The starting design is a 65-residue minibinder whose two helices lie against bacterial endopeptidase La, or one domain of it.

Target sequence: MKGKKSLVLTGSLGEVMKESAGAALSYVRSQTQKFGIPEDFYEHNDIHIHIPSGAIPKDGPSAGVAICTALVSLLTSRPVRGDLAMTGEITLRGLVLPVGGIKEKVLAAHLASIKYVILPRRNAKDLKEISEDVKQQIKFVLVERIDEIIDFALKDGVK

Starting design: QRRRFLFGLYKALRRLIFERTLLEHFARAPPGETPEEVFRRAEPELQRRLAALRARFEARRRALQ

Co-folded model of the target and the binder:
């Protein structure tokens, strides 16, 4: 007895990151039909996510959208576009909430020659602090739900 | 003030490295690979990239002192 399938997170995770990864997985589980994922994928395996301690800043809720996108990419065999970065806090219902540090995140993307930055619609006001040169080199994709990120970020599944 | 900006940028770059490395490895996963297997396979490269960033950050932080 005692066994229930669950998400198992290992490594040096902050509490916020554990909640973000959990929300991402929970949303994927609730949307399996939409994504074309077998409904029972979670029941047959514990899912272990190991996140190295050095990867997560203190405000790490924005990793949830990336984890969710990565999971959908894996489970649907749809590759992720290589020319984008994303940020945002995901909720259990798939909403993408505003986060801090937009100026630094956009500059980091610029330094990495990223062409598209996906961010929460409620962070649009933070783009006013970005220099015009940077805004001309980066296209911003404003979203309210993770589904919008998935639709933009994932290519068709067959090569 | 310059040190706070440098640290903010460092945190943003750490996040970007984590997210891009994760997405790259998930996108290239062979059929049937589980999420745990993908994370395990990605971790050495992620650690190398983060260590390199940390070294550059530390050098720049010392130069500002």
């Amino acid at each position: 007895m005692k066994g229930k399938k669950s998400l198992v997170l290992t490594g040096s995770l902050g509490e916020v990151m554990k909640e973000s990864a959990g929300a991402a997985l929970s949303y994927v589980r609730s949307q399996t039909q939409k994504f074309g994922i077998p409904e029972d994928f979670y029941e047959h395996n514990d899912i272990h996510i190991h996140i190295p301690s050095g990867a997560i800043p203190k405000d790490g809720p924005s990793a949830g959208v990336a984890i969710c996108t990565a999971l959908v990419s894996l489970l649907t065999s749809r590759p992720v576009r290589g020319d984008l970065a994303m940020t945002g806090e995901i909720t259990l219902r798939g909403l993408v909430l505003p986060v801090g540090g937009i100026k630094e995140k956009v500059l980091a993307a610029h330094l990495a020659s990223i062409k598209y930055v996906i961010l929460p619609r409620r962070n649009a006001k933070d783009l006013k602090e970005i220099s015009e040169d940077v805004k001309q080199q980066i296209k911003f994709v404003l979203v309210e739900r993770i589904d919008e990120i998935i639709d933009f970020a994932l290519k068709d599944g067959v090569k | 003030q310059r040190r706070r900006f440098l640290f903010g940028l460092y945190k943003a770059l750490r996040r970007l490295i984590f997210e891009r490395t994760l997405l790259e490895h998930f996108a290239r996963a062979p059929p049937g690979e589980t999420p745990e297997e993908v994370f395990r396979r990605a971790e050495p490269e992620l650690q190398r990239r983060l260590a390199a960033l940390r070294a550059r950050f530390e050098a720049r932080r010392r130069a500002l002192q």

The first helix runs from the target's Leu107 and Ala108, past its loop around Pro57, to its Ala70 and Leu74. The second covers the target's strand around Ile49. All structures and binding verdicts here come from computation, and none from experiment. Each candidate is made from the incumbent, the best design so far, and compared with it. Mutations are always in the binder, and the residues contacted are the target's.

What do E19F and A27W do in the first helix, where Glu19 rests on Ala66 and Ala27 on Pro79? The predicted effect is strongly negative, and no reliable binding arrangement emerges. One or both aromatic rings may be too large for their sites.

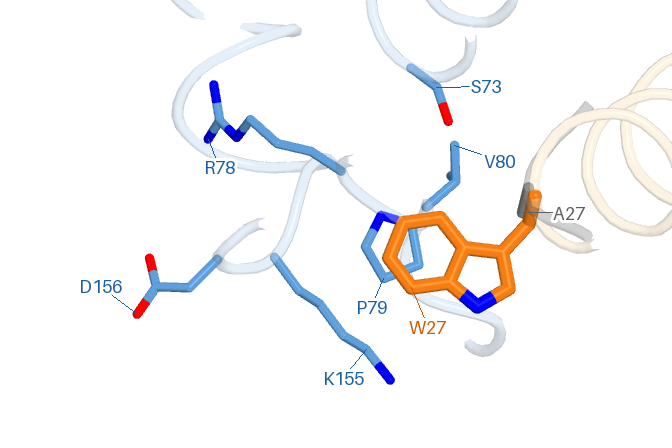
A27W overlaid on the incumbent's pose near Pro79 and Val80, with the old side chain gray, the new one orange and target residues blue. Dashes in these pictures mark polar contacts in a single prediction; some don't hold up in repeat predictions, and the text doesn't count them.

In the same helix, Arg14 hydrogen-bonds to the backbone of Gly54 and Ile56, while Arg20 bonds to that of Leu84 and leans on Gly82. How do R14I and R20S fare? The candidate ranks far lower and cannot be placed with confidence. Isoleucine's side chain cannot hydrogen-bond and serine has little reach, so lost backbone anchoring is a plausible cause.

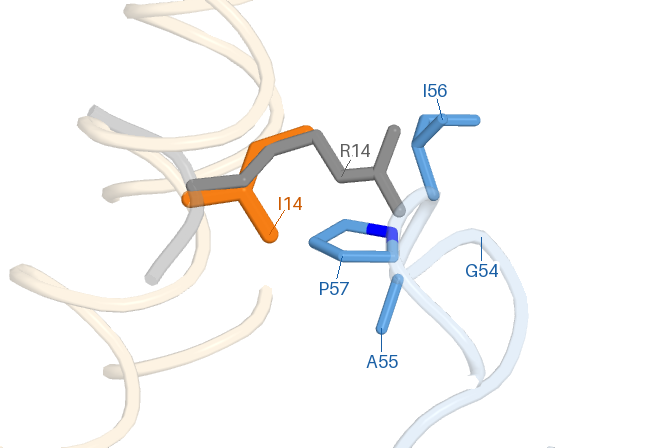
R14I beside the target's Gly54, Ala55 and Ile56.

What about F18W and E36D, given that Phe18 in the first helix touches Ile51 and Ala55, and Glu36 in the second touches His48? Computed binding goes up, and both mutations are kept. Trp18 trades Ile51 for Ala63, Ala66 and Ile67 while retaining Ala55; Asp36 stays on His48. The larger ring probably covers this hydrophobic patch better, though neither change is tested alone.

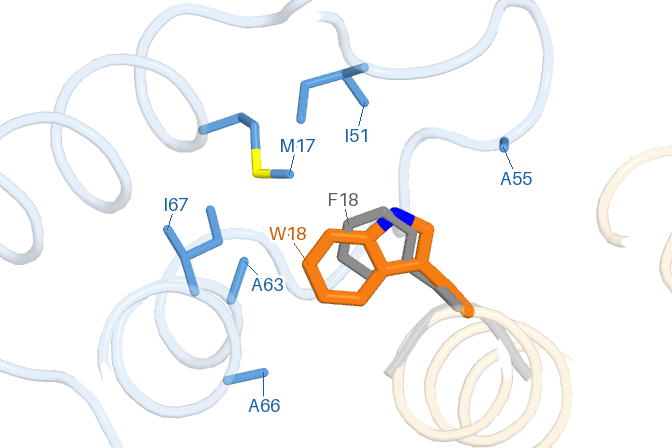
F18W among the target's Ile51, Ala55, Ala63, Ala66 and Ile67.

First-helix Gly8 only grazes Glu104, and Glu19 now sits on Ala85 and Met86, bonding to the Met86 backbone. What follows from G8F and E19K? This is a much poorer predicted binder. Phe8 meets Glu104, and Lys19 keeps the backbone bond but shifts to Ala66. The binder's Arg15 loses its bonds to Ser62, perhaps disturbed by a new positive charge one turn away.

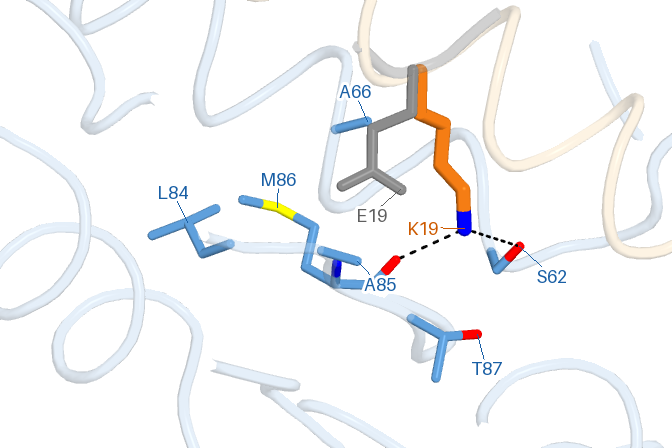
E19K near the target's Ala66, Ala85 and Met86.

How do R15A and E33P compare, when first-helix Arg15 lies on Pro57 and bonds to Ser62, and Glu33 in the connecting loop merely brushes Leu74? Computed binding goes down sharply. Ala15 makes no lasting contact, and Pro33 still just brushes Leu74. The lost arginine contacts could matter, but so could proline's restriction of the loop.

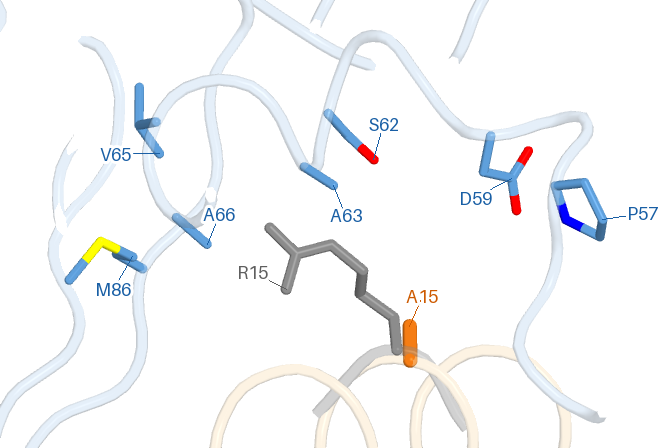
R15A near the target's Pro57, Asp59 and Ser62.

What happens with E19Q and A27S, which replace the glutamate at Ala85 and Met86 and the alanine on Pro79? The predicted effect is positive, and this becomes the incumbent. Gln19 touches Ala66 and Met86 and preserves the backbone bond, while Ser27 keeps Pro79 and adds a bond to the Val80 backbone. That new bond, the removal of a charge from a largely nonpolar site, or both may explain the gain.

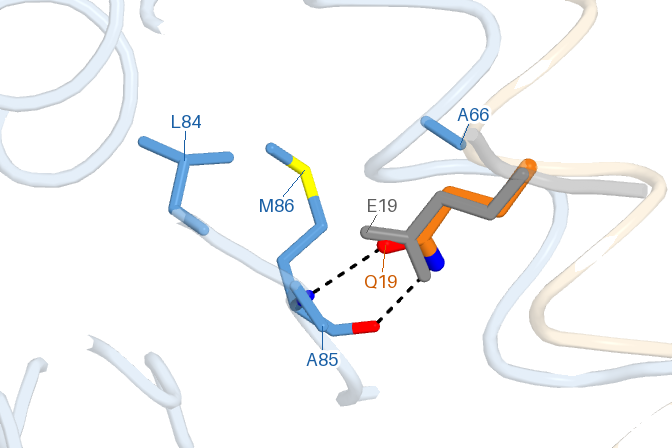
E19Q with the target's Ala66, Leu84, Ala85 and Met86.

Arg14 now only skims Gly54 and Ala55, as Glu33 skims Leu74. Where do R14K and E33D leave the design? It ranks about level, so the incumbent stays. Both replacements keep their charge and remain at the fringe, which probably explains the tie.

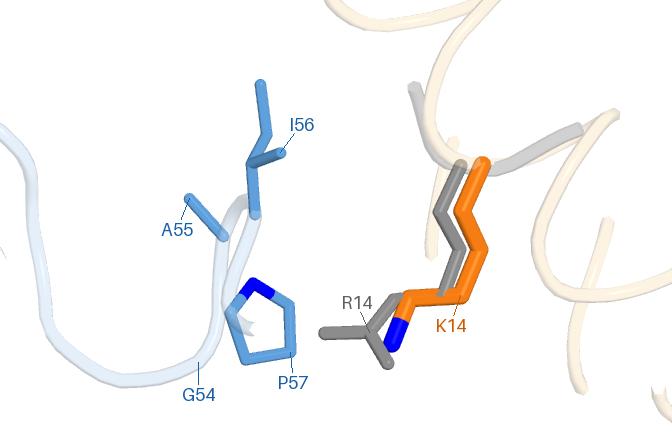
R14K alongside the target's Gly54 to Pro57.

In the second helix, Val38 rests on Leu74 and Leu46 on Pro52. What is the effect of V38A and L46R? Computed binding is essentially unchanged. Both new residues make only glancing contact, but the binder's Phe26 picks up Leu71 and its Ala29 picks up Leu74, possibly compensating.

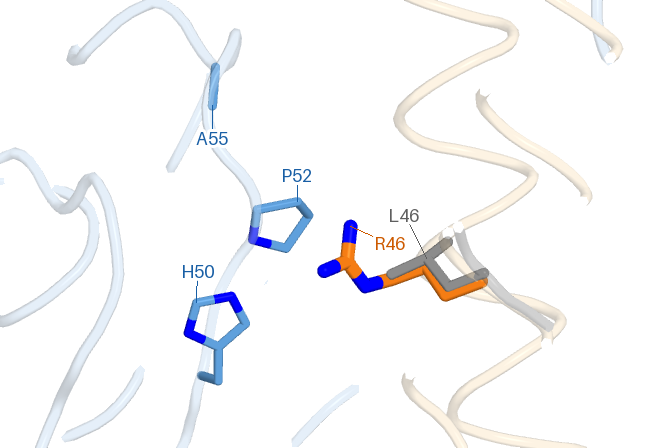
L46R near the target's His50, Pro52 and Ala55.

How about L23A and R54T, where first-helix Leu23 nestles against Thr69, Ala70 and Val80, and second-helix Arg54 has no stable partner? The candidate ranks much lower. Ala23 reaches only Val80, the binder's Leu22 loses Ala66 and Ile67, and Thr54 stays clear of the target. A methyl group probably leaves the hydrophobic site at position 23 underfilled.

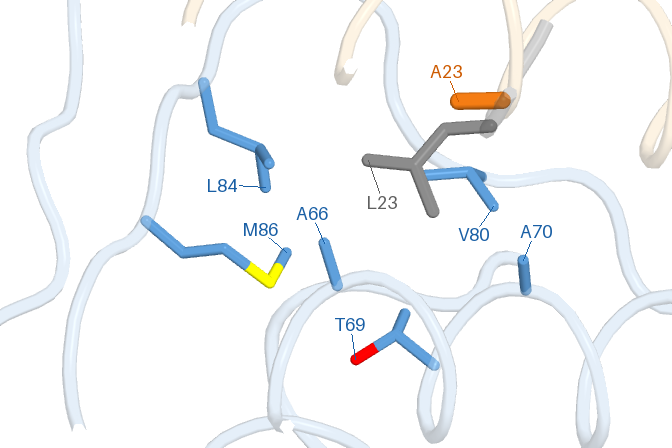
L23A facing the target's Thr69, Ala70 and Val80.

Arg15 currently touches Pro57 and bonds to the Asp59 backbone, while Phe26, further along the helix, covers Ala70 and Leu74. What do R15M and F26W yield? They give a far poorer predicted binder. Met15 moves onto Ile56 and Ala63 without that bond, and Trp26 adds Leu71. The binder's Leu22 and Leu23 both lose contacts, so the new bulk may displace the helix.

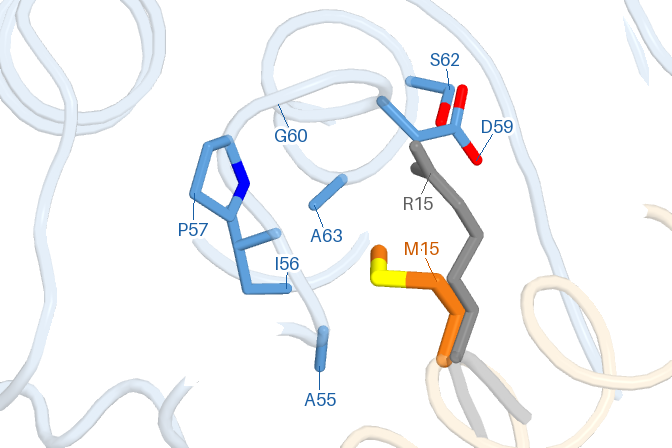
R15M near the target's Ile56, Pro57, Asp59 and Ala63.

What comes of W18I and L23R, which alter the residue on Ala55, Ala63 and Ile67 and the one on Thr69, Ala70 and Val80? The predicted effect is heavily negative, with no dependable model of the complex. Losing the broad ring and pushing a charge into a hydrophobic site are both plausible causes.

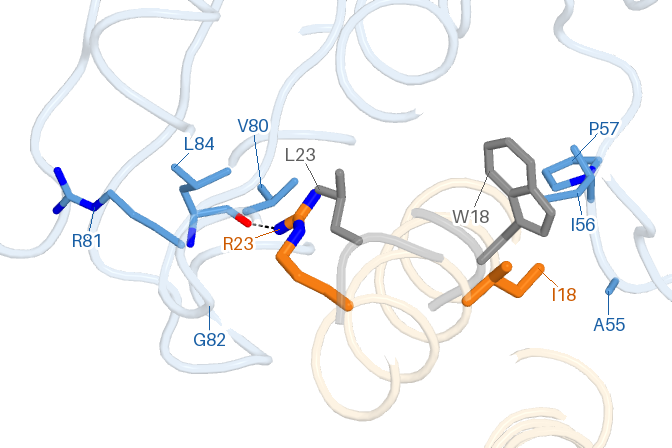
W18I and L23R, with the target's Ala55, Pro57, Val80 and Leu84.

Gln1, at the binder's tip, has no regular partner, whereas Arg15 holds Pro57 and Asp59. How do Q1S and R15G turn out? This is a better predicted binder, and both mutations carry forward. Ser1 stays free and Gly15 hardly touches Lys58 and Asp59. However, the binder's Trp18 gains Pro57 and a bond to the Ala55 backbone, and its Arg14 gains Lys58. Glycine may let the target's loop settle closer. Arginine thus appears dispensable, and the alanine candidate's drop may reflect its methyl group or the accompanying proline.

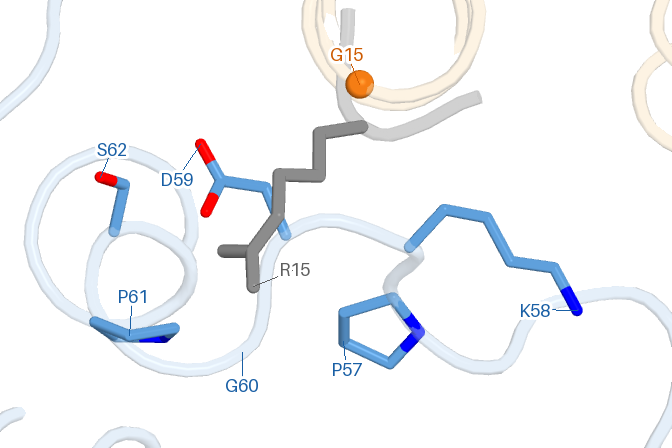
R15G beside the target's loop from Pro57 to Ser62.

What do L16V and L23Q do to the first-helix leucines, one on Ala108 and the other on Thr69, Ala70 and Val80? Computed binding goes down steeply. Val16 retains Ala108, Gln23 retains only Val80, and the binder's Arg20 loses Arg81 and Gly82. A polar amide probably suits position 23 badly, though the valine may contribute.

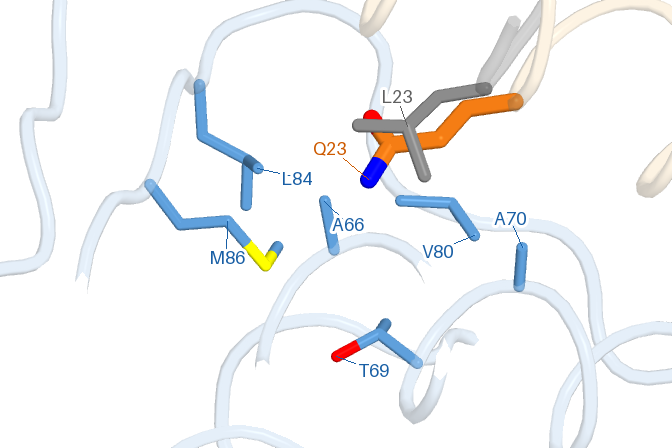
L23Q near the target's Thr69, Ala70 and Val80.

Gln19 bonds to the Met86 backbone, and Ser27 to that of Val80, beside Pro79. Where do Q19Y and S27I rank? They rank far lower, and the binder's placement is uncertain. As with phenylalanine and tryptophan at these positions, crowding is a likely cause.

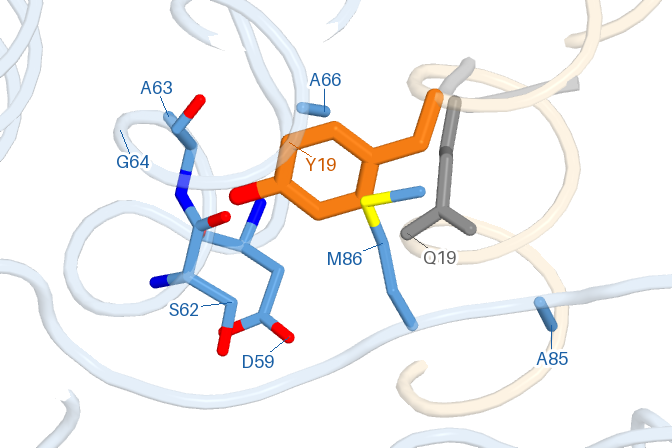
Q19Y overlaid on the incumbent's pose near the target's Ser62, Ala66 and Met86.

What about R20K and L23V, with Arg20 bonded to the backbone of Arg81 and Leu84, and Leu23 still on Thr69, Ala70 and Val80? The predicted effect is roughly neutral, and the incumbent stands. Lys20 bonds to the backbone of Gly82 and Leu84, apparently filling arginine's role. Val23 touches only Val80, just as alanine and glutamine do, so contacts alone do not explain its tolerance. Its branched hydrophobic shape may suffice.

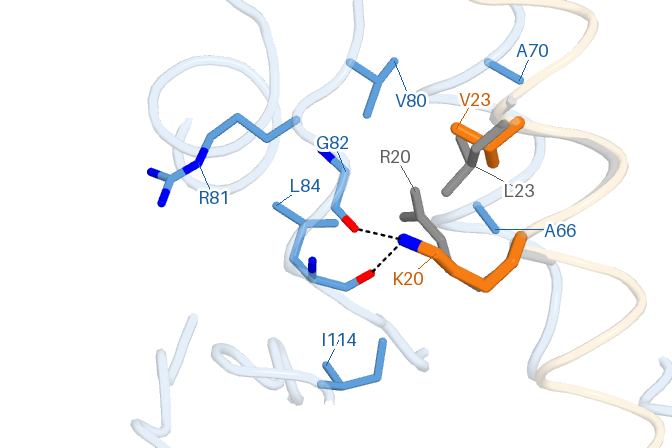
R20K and L23V near the target's Ala70, Val80, Gly82 and Leu84.

How do L13Y and E33H fare, when first-helix Leu13 lies on Ala108 and Glu33 scarcely reaches Leu74? Computed binding holds about steady, and neither is adopted. Tyr13 extends to Leu111, while His33 remains peripheral. There seems to be room for a ring at position 13, but little reward.

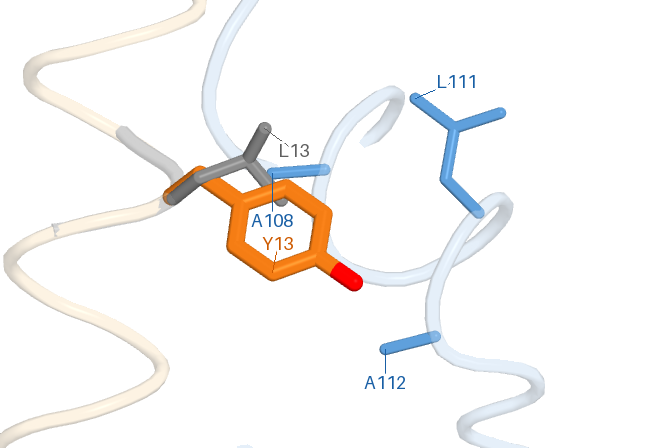
L13Y with the target's Ala108, Leu111 and Ala112.

Early in the first helix, Phe5 sits on Leu107 and Gly8 grazes Glu104. What do F5Y and G8L change? The candidate ranks alongside the incumbent, which is retained. Tyr5 keeps Leu107 and Leu8 meets Glu104. This edge seems to accept bulk, which casts more suspicion on E19K in its pairing with G8F.

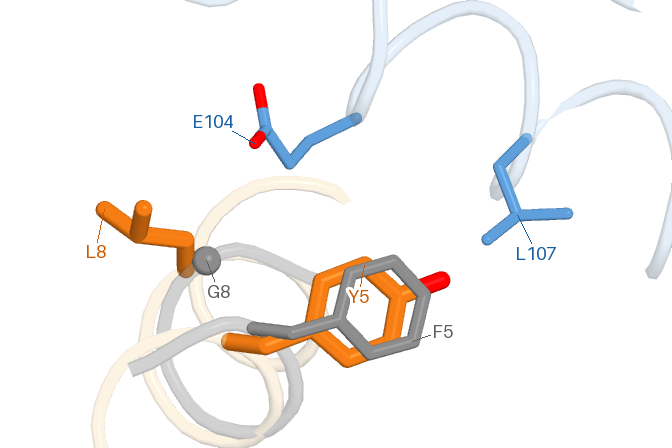
F5Y and G8L beside the target's Glu104 and Leu107.

The best design overall carries Q1S, R15G, F18W, E19Q, A27S and E36D. It is a far better predicted binder than the start, with a confidently modelled interface.

Final design: SRRRFLFGLYKALRGLIWQRTLLEHFSRAPPGETPDEVFRRAEPELQRRLAALRARFEARRRALQ

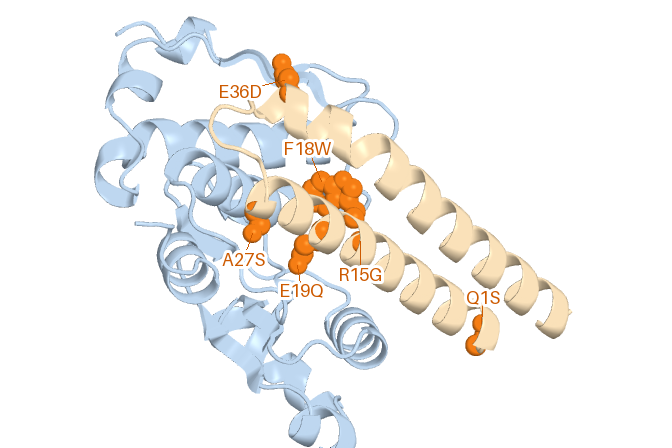
The final complex, with the target pale blue, the binder pale orange and side chains that differ from the start as orange spheres.

Since mutations come in pairs, preferences at single positions are inferences. The predictions favor a hydrophobic core on the binder's first helix: Trp18 across the target's Pro57, Ala63, Ala66 and Ile67, leucine or valine at position 23 against Val80, and Phe26 on Ala70 and Leu74. Around it, they favor side chains that hydrogen-bond to the target's backbone: Gln19 to Met86, arginine or lysine at position 20 to Leu84, and Ser27 to Val80. Glycine at position 15 appears to leave useful room for the target's loop. The binder's Leu9 and Leu16 cover Ala108 and its Phe39 covers Ile49, though their individual importance is unestablished.

The predictions argue against aromatics or lysine at binder position 19, bulk at 27, and alanine, glutamine or arginine at 23. Positions 5, 8, 13, 38 and 46 seem more forgiving, but changing them brings no clear computed gain.